# Review of a minibinder for a Nocardioides protein-tyrosine phosphatase

Target phosphatase sequence: MRILIVCVGNVCRSPLGERLLRLALADEVAAGLVEVTSAGTGALEGRAMEPDAAAELARLGGSADGFVARAVTDEMLRASDLVLTATTEVRKQVVGITPAVLHRTFTLKELALVVEEEAQHVQVLPDVRRAMRALSARRGAVSRNDLDVPDPMGRDAARHREAADQIAATVEVLAPLVAVLVEERQAAEAEALEAQEAQEEAQEARAGEA

Starting binder sequence: MEEIIKEIKEYIKKIPDDVSKPNIYNVRKEANKFIKYLKKKFGLEEIDRQTERYIKFLFIIELLKERRKN

The predicted pose of the binder on its target:
Amino acid sequence: MRILIVCVGNVCRSPLGERLLRLALADEVAAGLVEVTSAGTGALEGRAMEPDAAAELARLGGSADGFVARAVTDEMLRASDLVLTATTEVRKQVVGITPAVLHRTFTLKELALVVEEEAQHVQVLPDVRRAMRALSARRGAVSRNDLDVPDPMGRDAARHREAADQIAATVEVLAPLVAVLVEERQAAEAEALEAQEAQEEAQEARAGEA
Amino acid sequence: MEEIIKEIKEYIKKIPDDVSKPNIYNVRKEANKFIKYLKKKFGLEEIDRQTERYIKFLFIIELLKERRKN
């Protein structure tokens, strides 16, 4: 399952989301079941994570090592099963680049809120993009309060902490969603492999009878 | 499923607040305990795996919501 997190600069908010979600899904990432990356709509390409954002990531148990900012592309968006944005404005920008991702693009706060309030309506499907499309149909069921993570860039440590804590709170909800979808996909793939092997054995047995 | 949500909410009330601090590994552990409890209480030794995964997901979300009320 490929997840792309997008903000403007790709040096504060989306890198935090990337590294916190990878941390929460460490086993799934290590198994190659989940890939979490980030990009920016006005990216400071080639830059490391902002020091204040990296400090907040370290406080929360993550690592900024090896992070490099990059611009979001149509190819990145098309390849993603889920696109998560820091703000509603970035969500509009992302869908403007690649309209095909409309039904699998959410703000971090928006999707976390939908999951919290509509958990019993979440469709756990092996086809993760179909599951995201079903969740997209539920976005109108939630309040339209504060769906944006404020931009901490150039601001004091308290603003960086507030943004980091907001992102971490969304990750706490989004990680279980991702985990259950990946587990469902993995189980469906294992069942399909077993069925194929059983069919091949039966076919070989019949050929041996000839 | 309404009965399962009710069971989840009642079970969560029994978890001490200091034990259930939000951490992905801790909430997964509590979800596994709830599944064992549910199987014992209703004699459901053979809940299909898809239903079990979904119930664990619902449990985790309810647990996170309960912690945020404090």

The site was largely helical, with a hydrophobic patch (Val115, Ala119, Val122, Pro176, Leu177, Val180) bordered by glutamates (Glu116, Glu172, Glu183, Glu184). The binder met it mainly through helix 4, with help from helix 3. Below, residues numbered above 70 are the target's, and the rest are the binder's unless marked otherwise.

All structures and outcomes were computed, and none was checked by experiment. Each design was built on the current lead, initially the starting binder.

1. This design changed tyrosine 25 to aspartate and arginine 53 to lysine. Tyr25, in helix 3, had grazed target Ala26 and Asp27, while Arg53, in helix 4, had formed a salt bridge with Glu184. If tested, the design was expected to come out far behind the current lead. Lys53 exchanged that bridge for a hydrogen bond to Glu183's backbone, and Asp25 sat near target Asp27, where repulsion may have contributed.

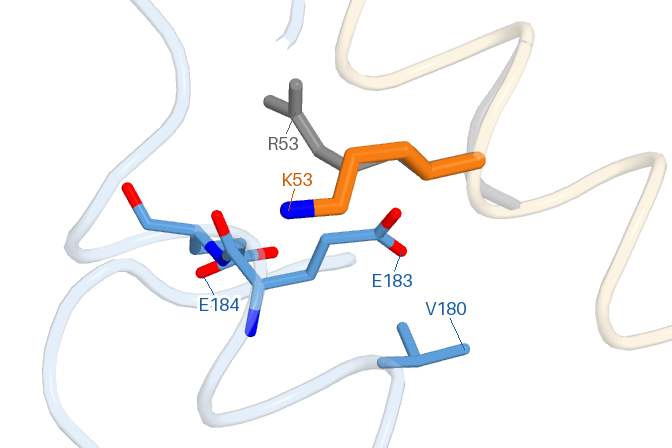
Arginine 53 to lysine near Val180, Glu183 and Glu184, with the old binder overlaid on the new pose (old side chain gray, new orange, target blue). Only one of the repeated predictions is pictured each time, with dashes for its possible hydrogen bonds; a bond that most other predictions lack is treated as absent in the text.

2. Helix 4 took the changes arginine 53 to valine, phenylalanine 57 to valine, lysine 65 to alanine and arginine 68 to histidine. Phe57 had filled the hydrophobic patch, and the others had engaged Glu184, Glu116 and Glu172. The model suggested that the set strongly disfavored complex formation. No reliable pose emerged, plausibly because nonpolar bulk and complementary charge were removed together.

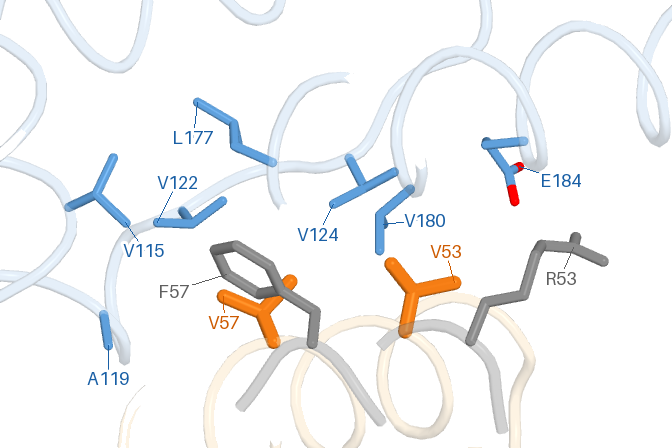
Phenylalanine 57 and arginine 53 to valine, with Val115, Val122, Val180 and Glu184.

3. The changes were tyrosine 25 to isoleucine, leucine 64 to arginine, lysine 65 to asparagine and arginine 68 to tryptophan. Tyr25 had been peripheral, Leu64 had touched Glu172 and Val173, and Lys65 and Arg68 had held Glu116, the latter also Glu172. Engineered into the current lead, they loosened predicted binding. Arg64 took over Arg68's salt bridges, but Asn65 and Trp68 only skimmed the glutamates, suggesting that the relocated charge did not fully compensate.

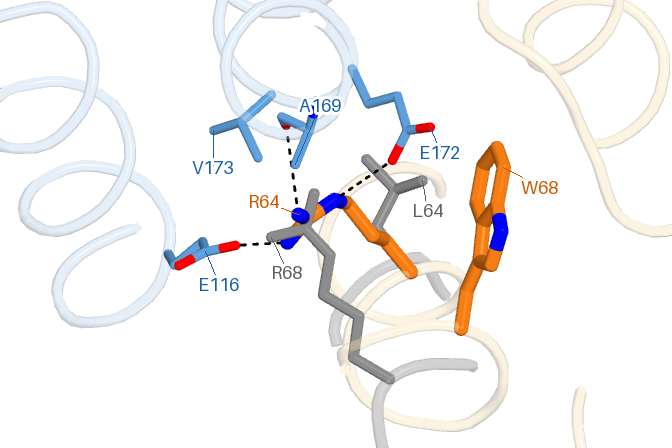
Leucine 64 to arginine and arginine 68 to tryptophan, with Glu116, Ala169, Glu172 and Val173.

4. Next came asparagine 26 to valine, tyrosine 54 to histidine, lysine 56 to arginine and isoleucine 60 to threonine. Tyr54 had hydrogen-bonded to the backbone of Ala119 and Gln120, Ile60 had touched Pro176, and the others had lacked steady contacts. As a result of the changes, predicted affinity roughly held, and the lead was kept. His54 lost the hydrogen bonds while Arg56 gained a salt bridge with Glu183, possibly an even trade.

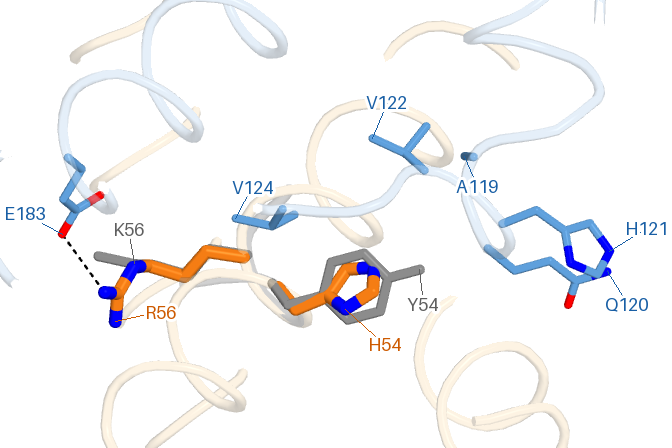
Tyrosine 54 to histidine and lysine 56 to arginine, with Ala119, Gln120, Val124 and Glu183.

5. This design combined isoleucine 5 to tyrosine, tyrosine 25 to phenylalanine, arginine 28 to isoleucine and leucine 58 to glutamine. Ile5 and Tyr25 had made glancing contacts, Arg28 had paired with target Glu28, and Leu58 had rested against Ala119. Compared with the current lead, it was predicted to reduce affinity greatly. The binder could not be placed reliably, perhaps because a charge pair was removed and a nonpolar contact turned polar.

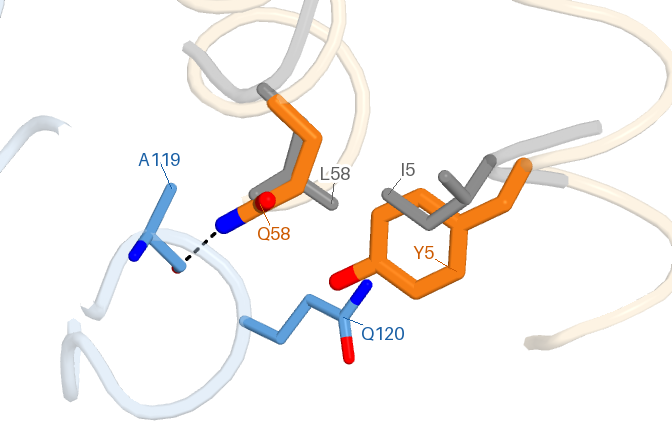
Leucine 58 to glutamine and isoleucine 5 to tyrosine, with Ala119 and Gln120.

6. Neighbors facing the hydrophobic patch were changed, phenylalanine 57 to tyrosine and leucine 58 to proline. In a test, the design was expected to fall far behind the current lead. Its pose was uncertain. Burying a hydroxyl is costly and proline disrupts helices, so either could have been responsible.

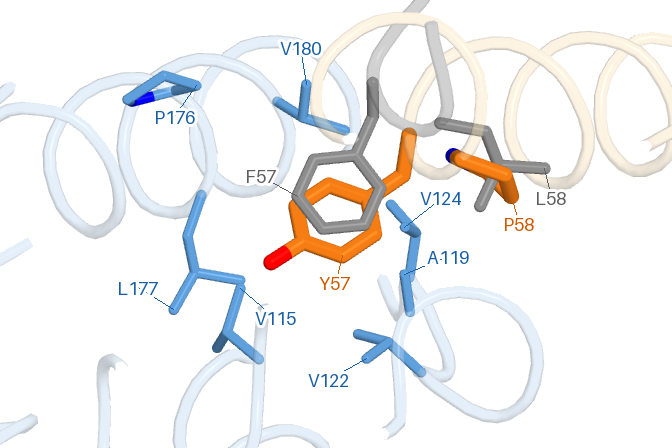
Phenylalanine 57 to tyrosine and leucine 58 to proline, with Val115, Ala119, Pro176 and Leu177.

7. The changes were aspartate 18 to serine, serine 20 to leucine, isoleucine 24 to phenylalanine and leucine 58 to valine. The first two, in helix 2, had lacked steady contacts; Ile24 had touched target Ala24 and Pro176, and Leu58 had touched Ala119. In the model, they likely left complex formation unaffected, and none was retained. Phe24 lay against target Ala24 and Glu172, while Val58 scarcely reached Ala119, so small effects may have cancelled.

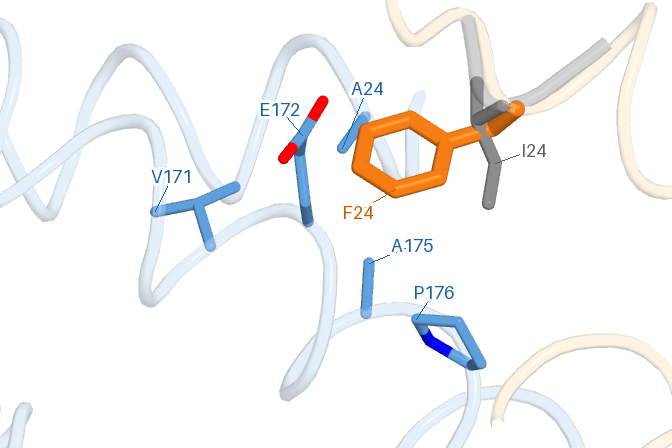
Isoleucine 24 to phenylalanine, with target Ala24, Glu172, Ala175 and Pro176.

8. This design changed proline 22 to valine, arginine 53 to lysine, isoleucine 61 to valine and arginine 68 to serine. Pro22 had brushed Glu172, Ile61 had contacted Val115, Glu116 and Ala119, and the arginines had paired with the bordering glutamates. Built into the current lead, the changes greatly loosened modelled binding. No dependable pose remained, though reduced packing at 61 and lost charge at 68 were plausible causes.

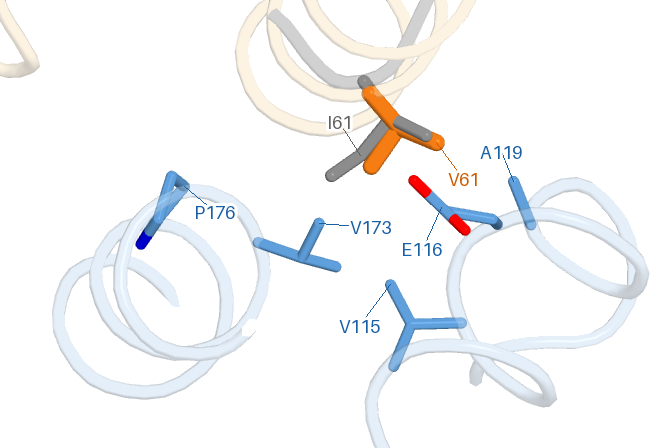
Isoleucine 61 to valine, with Val115, Glu116, Ala119 and Val173.

9. Next were isoleucine 24 to valine, tyrosine 25 to lysine, arginine 53 to tyrosine and phenylalanine 57 to tryptophan. The old residues had met target Ala24, target Asp27, Glu184 and the hydrophobic patch, respectively. As a result of the changes, computed affinity decreased. Lys25 paired with target Asp27, but the pose shifted, Trp57 reached toward Leu135 and Leu181, and Gln50 lost Glu184. The larger ring may have fitted poorly in phenylalanine's place.

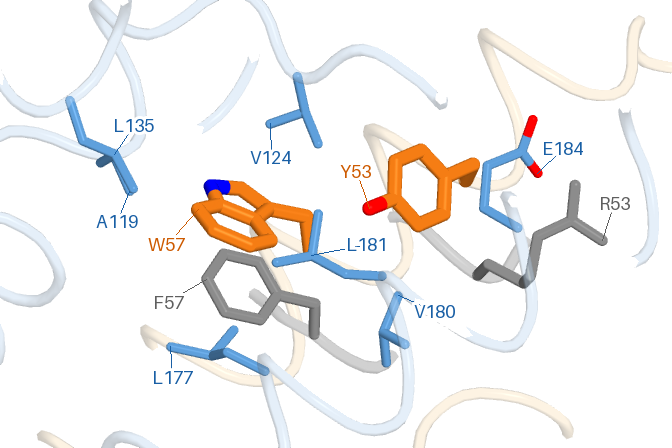
Phenylalanine 57 to tryptophan and arginine 53 to tyrosine, with Val124, Leu135, Leu177 and Leu181.

10. Helix 3 took the changes isoleucine 24 to phenylalanine and tyrosine 25 to asparagine. Ile24 had touched target Ala24 and Pro176, and Tyr25 had grazed target Ala26 and Asp27. Compared with the current lead, the pair was predicted to enhance affinity, and it was carried forward. Phe24 spread across target Ala24, Leu25, Ala175, Pro176 and Ala179, while Asn25 made no lasting contact. Broader packing may have helped, but Phe24 had also appeared in the neutral design 7, so it could not take sole credit.

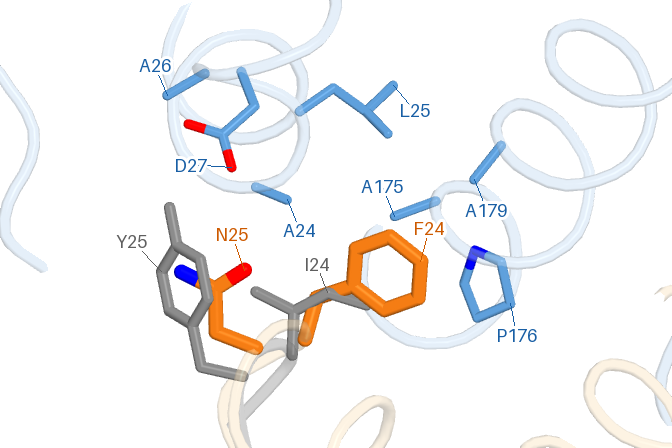
Isoleucine 24 to phenylalanine and tyrosine 25 to asparagine, with target Ala24, Leu25, Asp27 and Pro176.

11. The changes were arginine 28 to asparagine, glutamine 50 to tyrosine, phenylalanine 57 to tryptophan and lysine 65 to tryptophan. Arg28 had engaged target Glu28 and Glu183, Gln50 and Lys65 had hydrogen-bonded to Glu184 and Glu116 respectively, and Phe57 had occupied the patch. By prediction, they strongly disfavored complex formation. No trustworthy pose was found; crowding and lost polar partners may both have mattered.

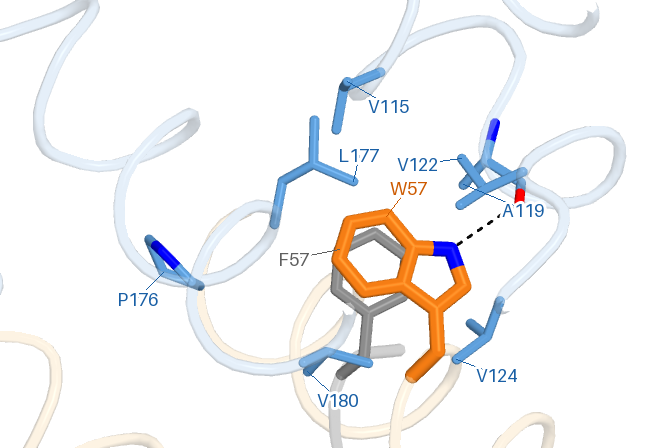
Phenylalanine 57 to tryptophan, with Val115, Val122, Leu177 and Val180.

12. This design combined proline 22 to glycine, arginine 53 to leucine, tyrosine 54 to lysine and lysine 56 to arginine. Pro22, in a loop, had brushed Glu172, Arg53 had paired with Glu184, Tyr54 had bonded to the backbone around Gln120, and Lys56 had lacked a partner. The model indicated that the set likely favored complex formation, and it became the current lead. Leu53 reached Val124 and Val180, and Lys54 hydrogen-bonded to the backbone of Gln120 and Val122. Arg56 paired with Glu183, and the unchanged Arg49 with Glu184 and Glu191. Together, the changes apparently extended hydrophobic coverage while keeping the glutamates engaged.

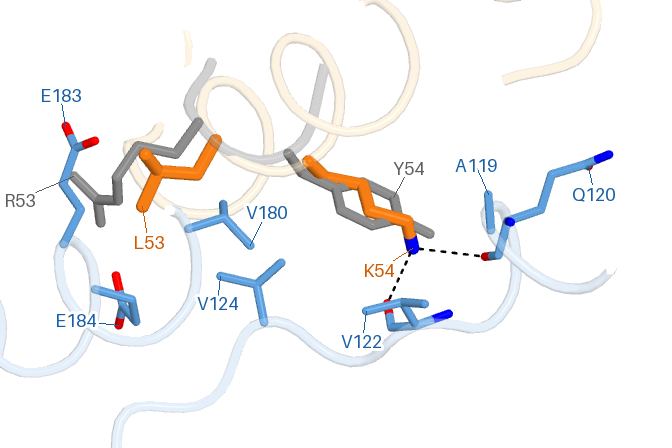
Tyrosine 54 to lysine and arginine 53 to leucine, with Gln120, Val122, Val124 and Val180.

13. Two helix 4 residues without steady target contacts were changed, isoleucine 55 to threonine and lysine 69 to serine. Engineered into the current lead, the changes preserved predicted binding and were not kept. Neither new residue engaged the target, which probably explained the result.

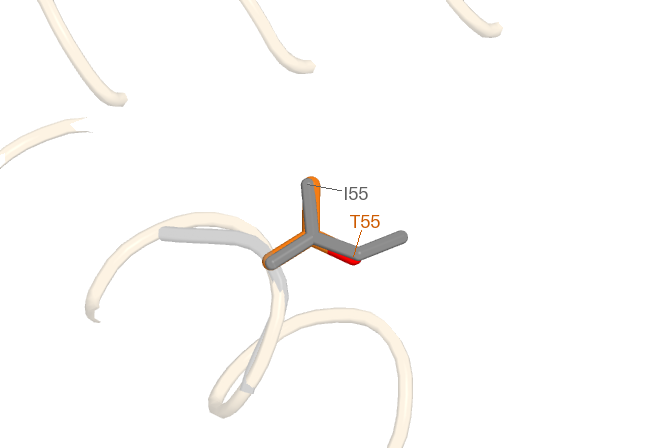
Isoleucine 55 to threonine, with no target residue near enough to draw.

14. Next came phenylalanine 24 to leucine, arginine 49 to glutamate, leucine 53 to arginine and phenylalanine 57 to leucine. Phe24 had covered Ala175, Pro176 and Ala179, Arg49 had paired with Glu184 and Glu191, and Leu53 and Phe57 had shared the patch. As a result of the changes, modelled affinity decreased. Arg53 paired with Glu183 and Glu184, but Glu49 formed no salt bridge and Leu57 lost Val115 and Ala119. The losses presumably outweighed the gain.

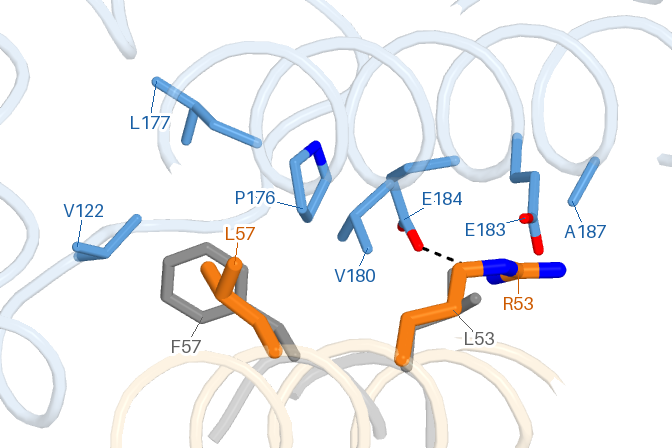
Phenylalanine 57 to leucine and leucine 53 to arginine, with Val122, Val180, Glu183 and Glu184.

15. The changes were isoleucine 5 to valine and lysine 69 to serine. Ile5, in helix 1, had touched Gln120, while Lys69 had lacked a steady partner. Compared with the current lead, the design was predicted to preserve affinity, and the lead stood. Val5 still reached Gln120, suggesting that the extra methyl group mattered little.

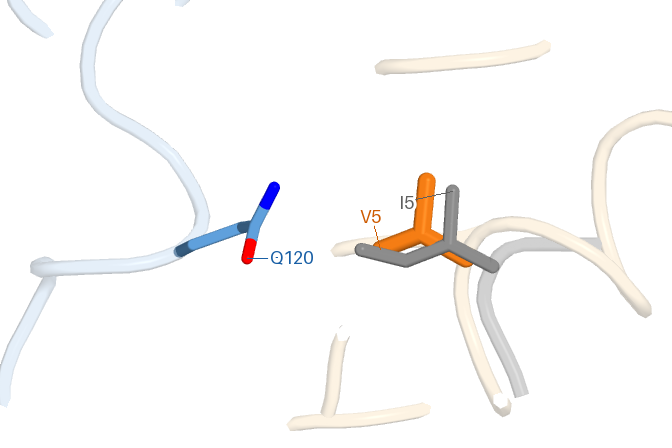
Isoleucine 5 to valine, with Gln120.

16. This design changed phenylalanine 24 to valine, lysine 54 to glutamate, phenylalanine 57 to histidine and isoleucine 60 to valine. Lys54 had bonded to the backbone of Gln120 and Val122, and the others had surrounded Pro176. If tested, it was expected to finish far behind the current lead. Val24 kept only Pro176, His57 kept only Val122 and Leu177, and Glu54 bonded to Val124's backbone instead. Thinner packing and added negative charge near an acidic surface were likely contributors.

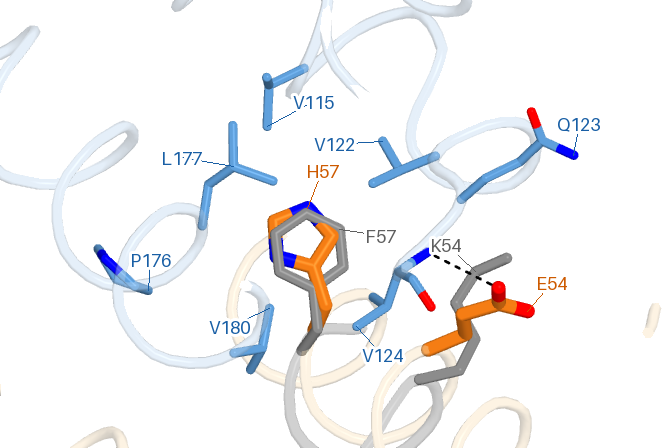
Phenylalanine 57 to histidine and lysine 54 to glutamate, with Val122, Val124 and Leu177.

17. The changes were lysine 21 to asparagine, arginine 49 to glutamate, lysine 54 to glutamine and leucine 58 to isoleucine. Lys21 had lacked steady contacts, Arg49 had paired with Glu184 and Glu191, and Lys54 and Leu58 had contacted Gln120 and its neighbors. In the model, the set likely disfavored complex formation. Glu49 lost the salt bridges, Gln54 held only Val122's backbone, and Leu53 slipped off Val124 and Val180. The charge reversal, shared with design 14, was a suspect but was never isolated.

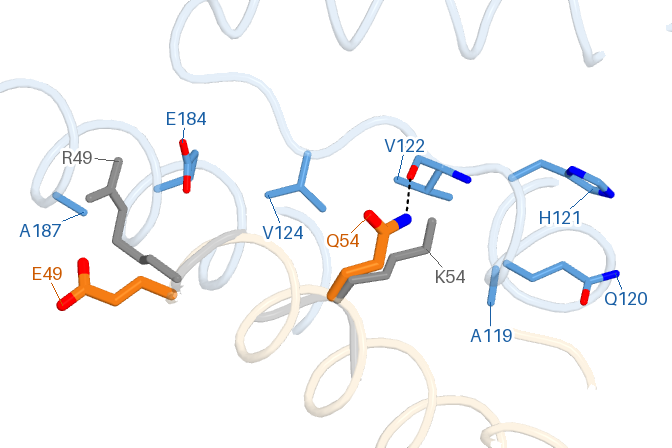
Lysine 54 to glutamine and arginine 49 to glutamate, with Gln120, Val122, Glu184 and Ala187.

18. This design paired lysine 41 to glutamate with leucine 58 to valine. Lys41, in helix 3, had made no steady contact, and Leu58 had touched Ala119 and Gln120. Introduced into the current lead, the changes preserved computed binding and were not adopted. Val58 still met Ala119, which apparently sufficed.

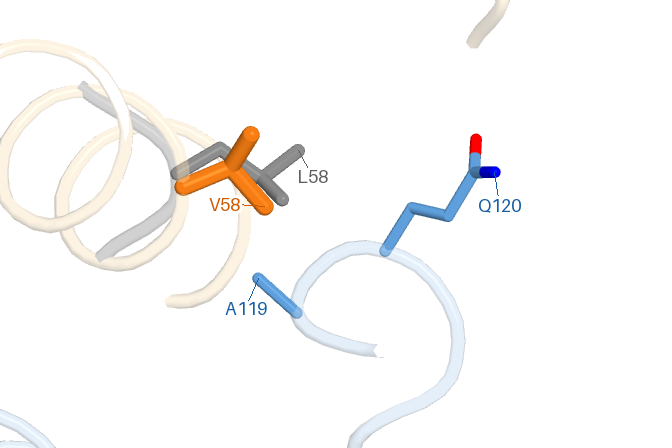
Leucine 58 to valine, with Ala119 and Gln120.

Design 12 was the best overall, with a confidently modelled interface and a predicted standing far above the start. It carried Gly22, Phe24, Asn25, Leu53, Lys54 and Arg56.

Final binder sequence: MEEIIKEIKEYIKKIPDDVSKGNFNNVRKEANKFIKYLKKKFGLEEIDRQTELKIRFLFIIELLKERRKN

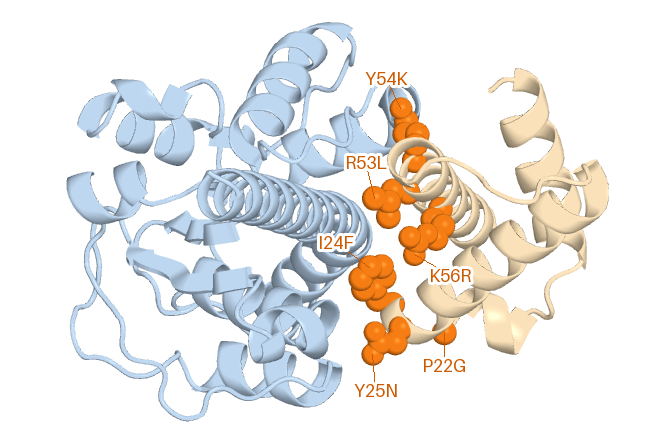
The final complex, with the target pale blue, the binder pale orange and the changed side chains as orange spheres.

The predictions favored a hydrophobic center built on Phe57, supported by Phe24, Leu53, Leu58, Ile60, Ile61 and Leu64. Around it, they favored positive side chains facing the target's glutamates (Arg28, Arg49, Arg56, Lys65, Arg67 and Arg68), with hydrogen-bond donors at 50 and 54. Valine at 5 or 58 was tolerated, as were changes at the noncontacting positions 41, 55 and 69.

They disfavored every design that replaced Phe57, whether with a smaller, larger or more polar residue, and every one that removed Arg28 or Arg68 or put an acid at 25, 49 or 54. Because changes always came in groups, these preferences remained inferences from combinations.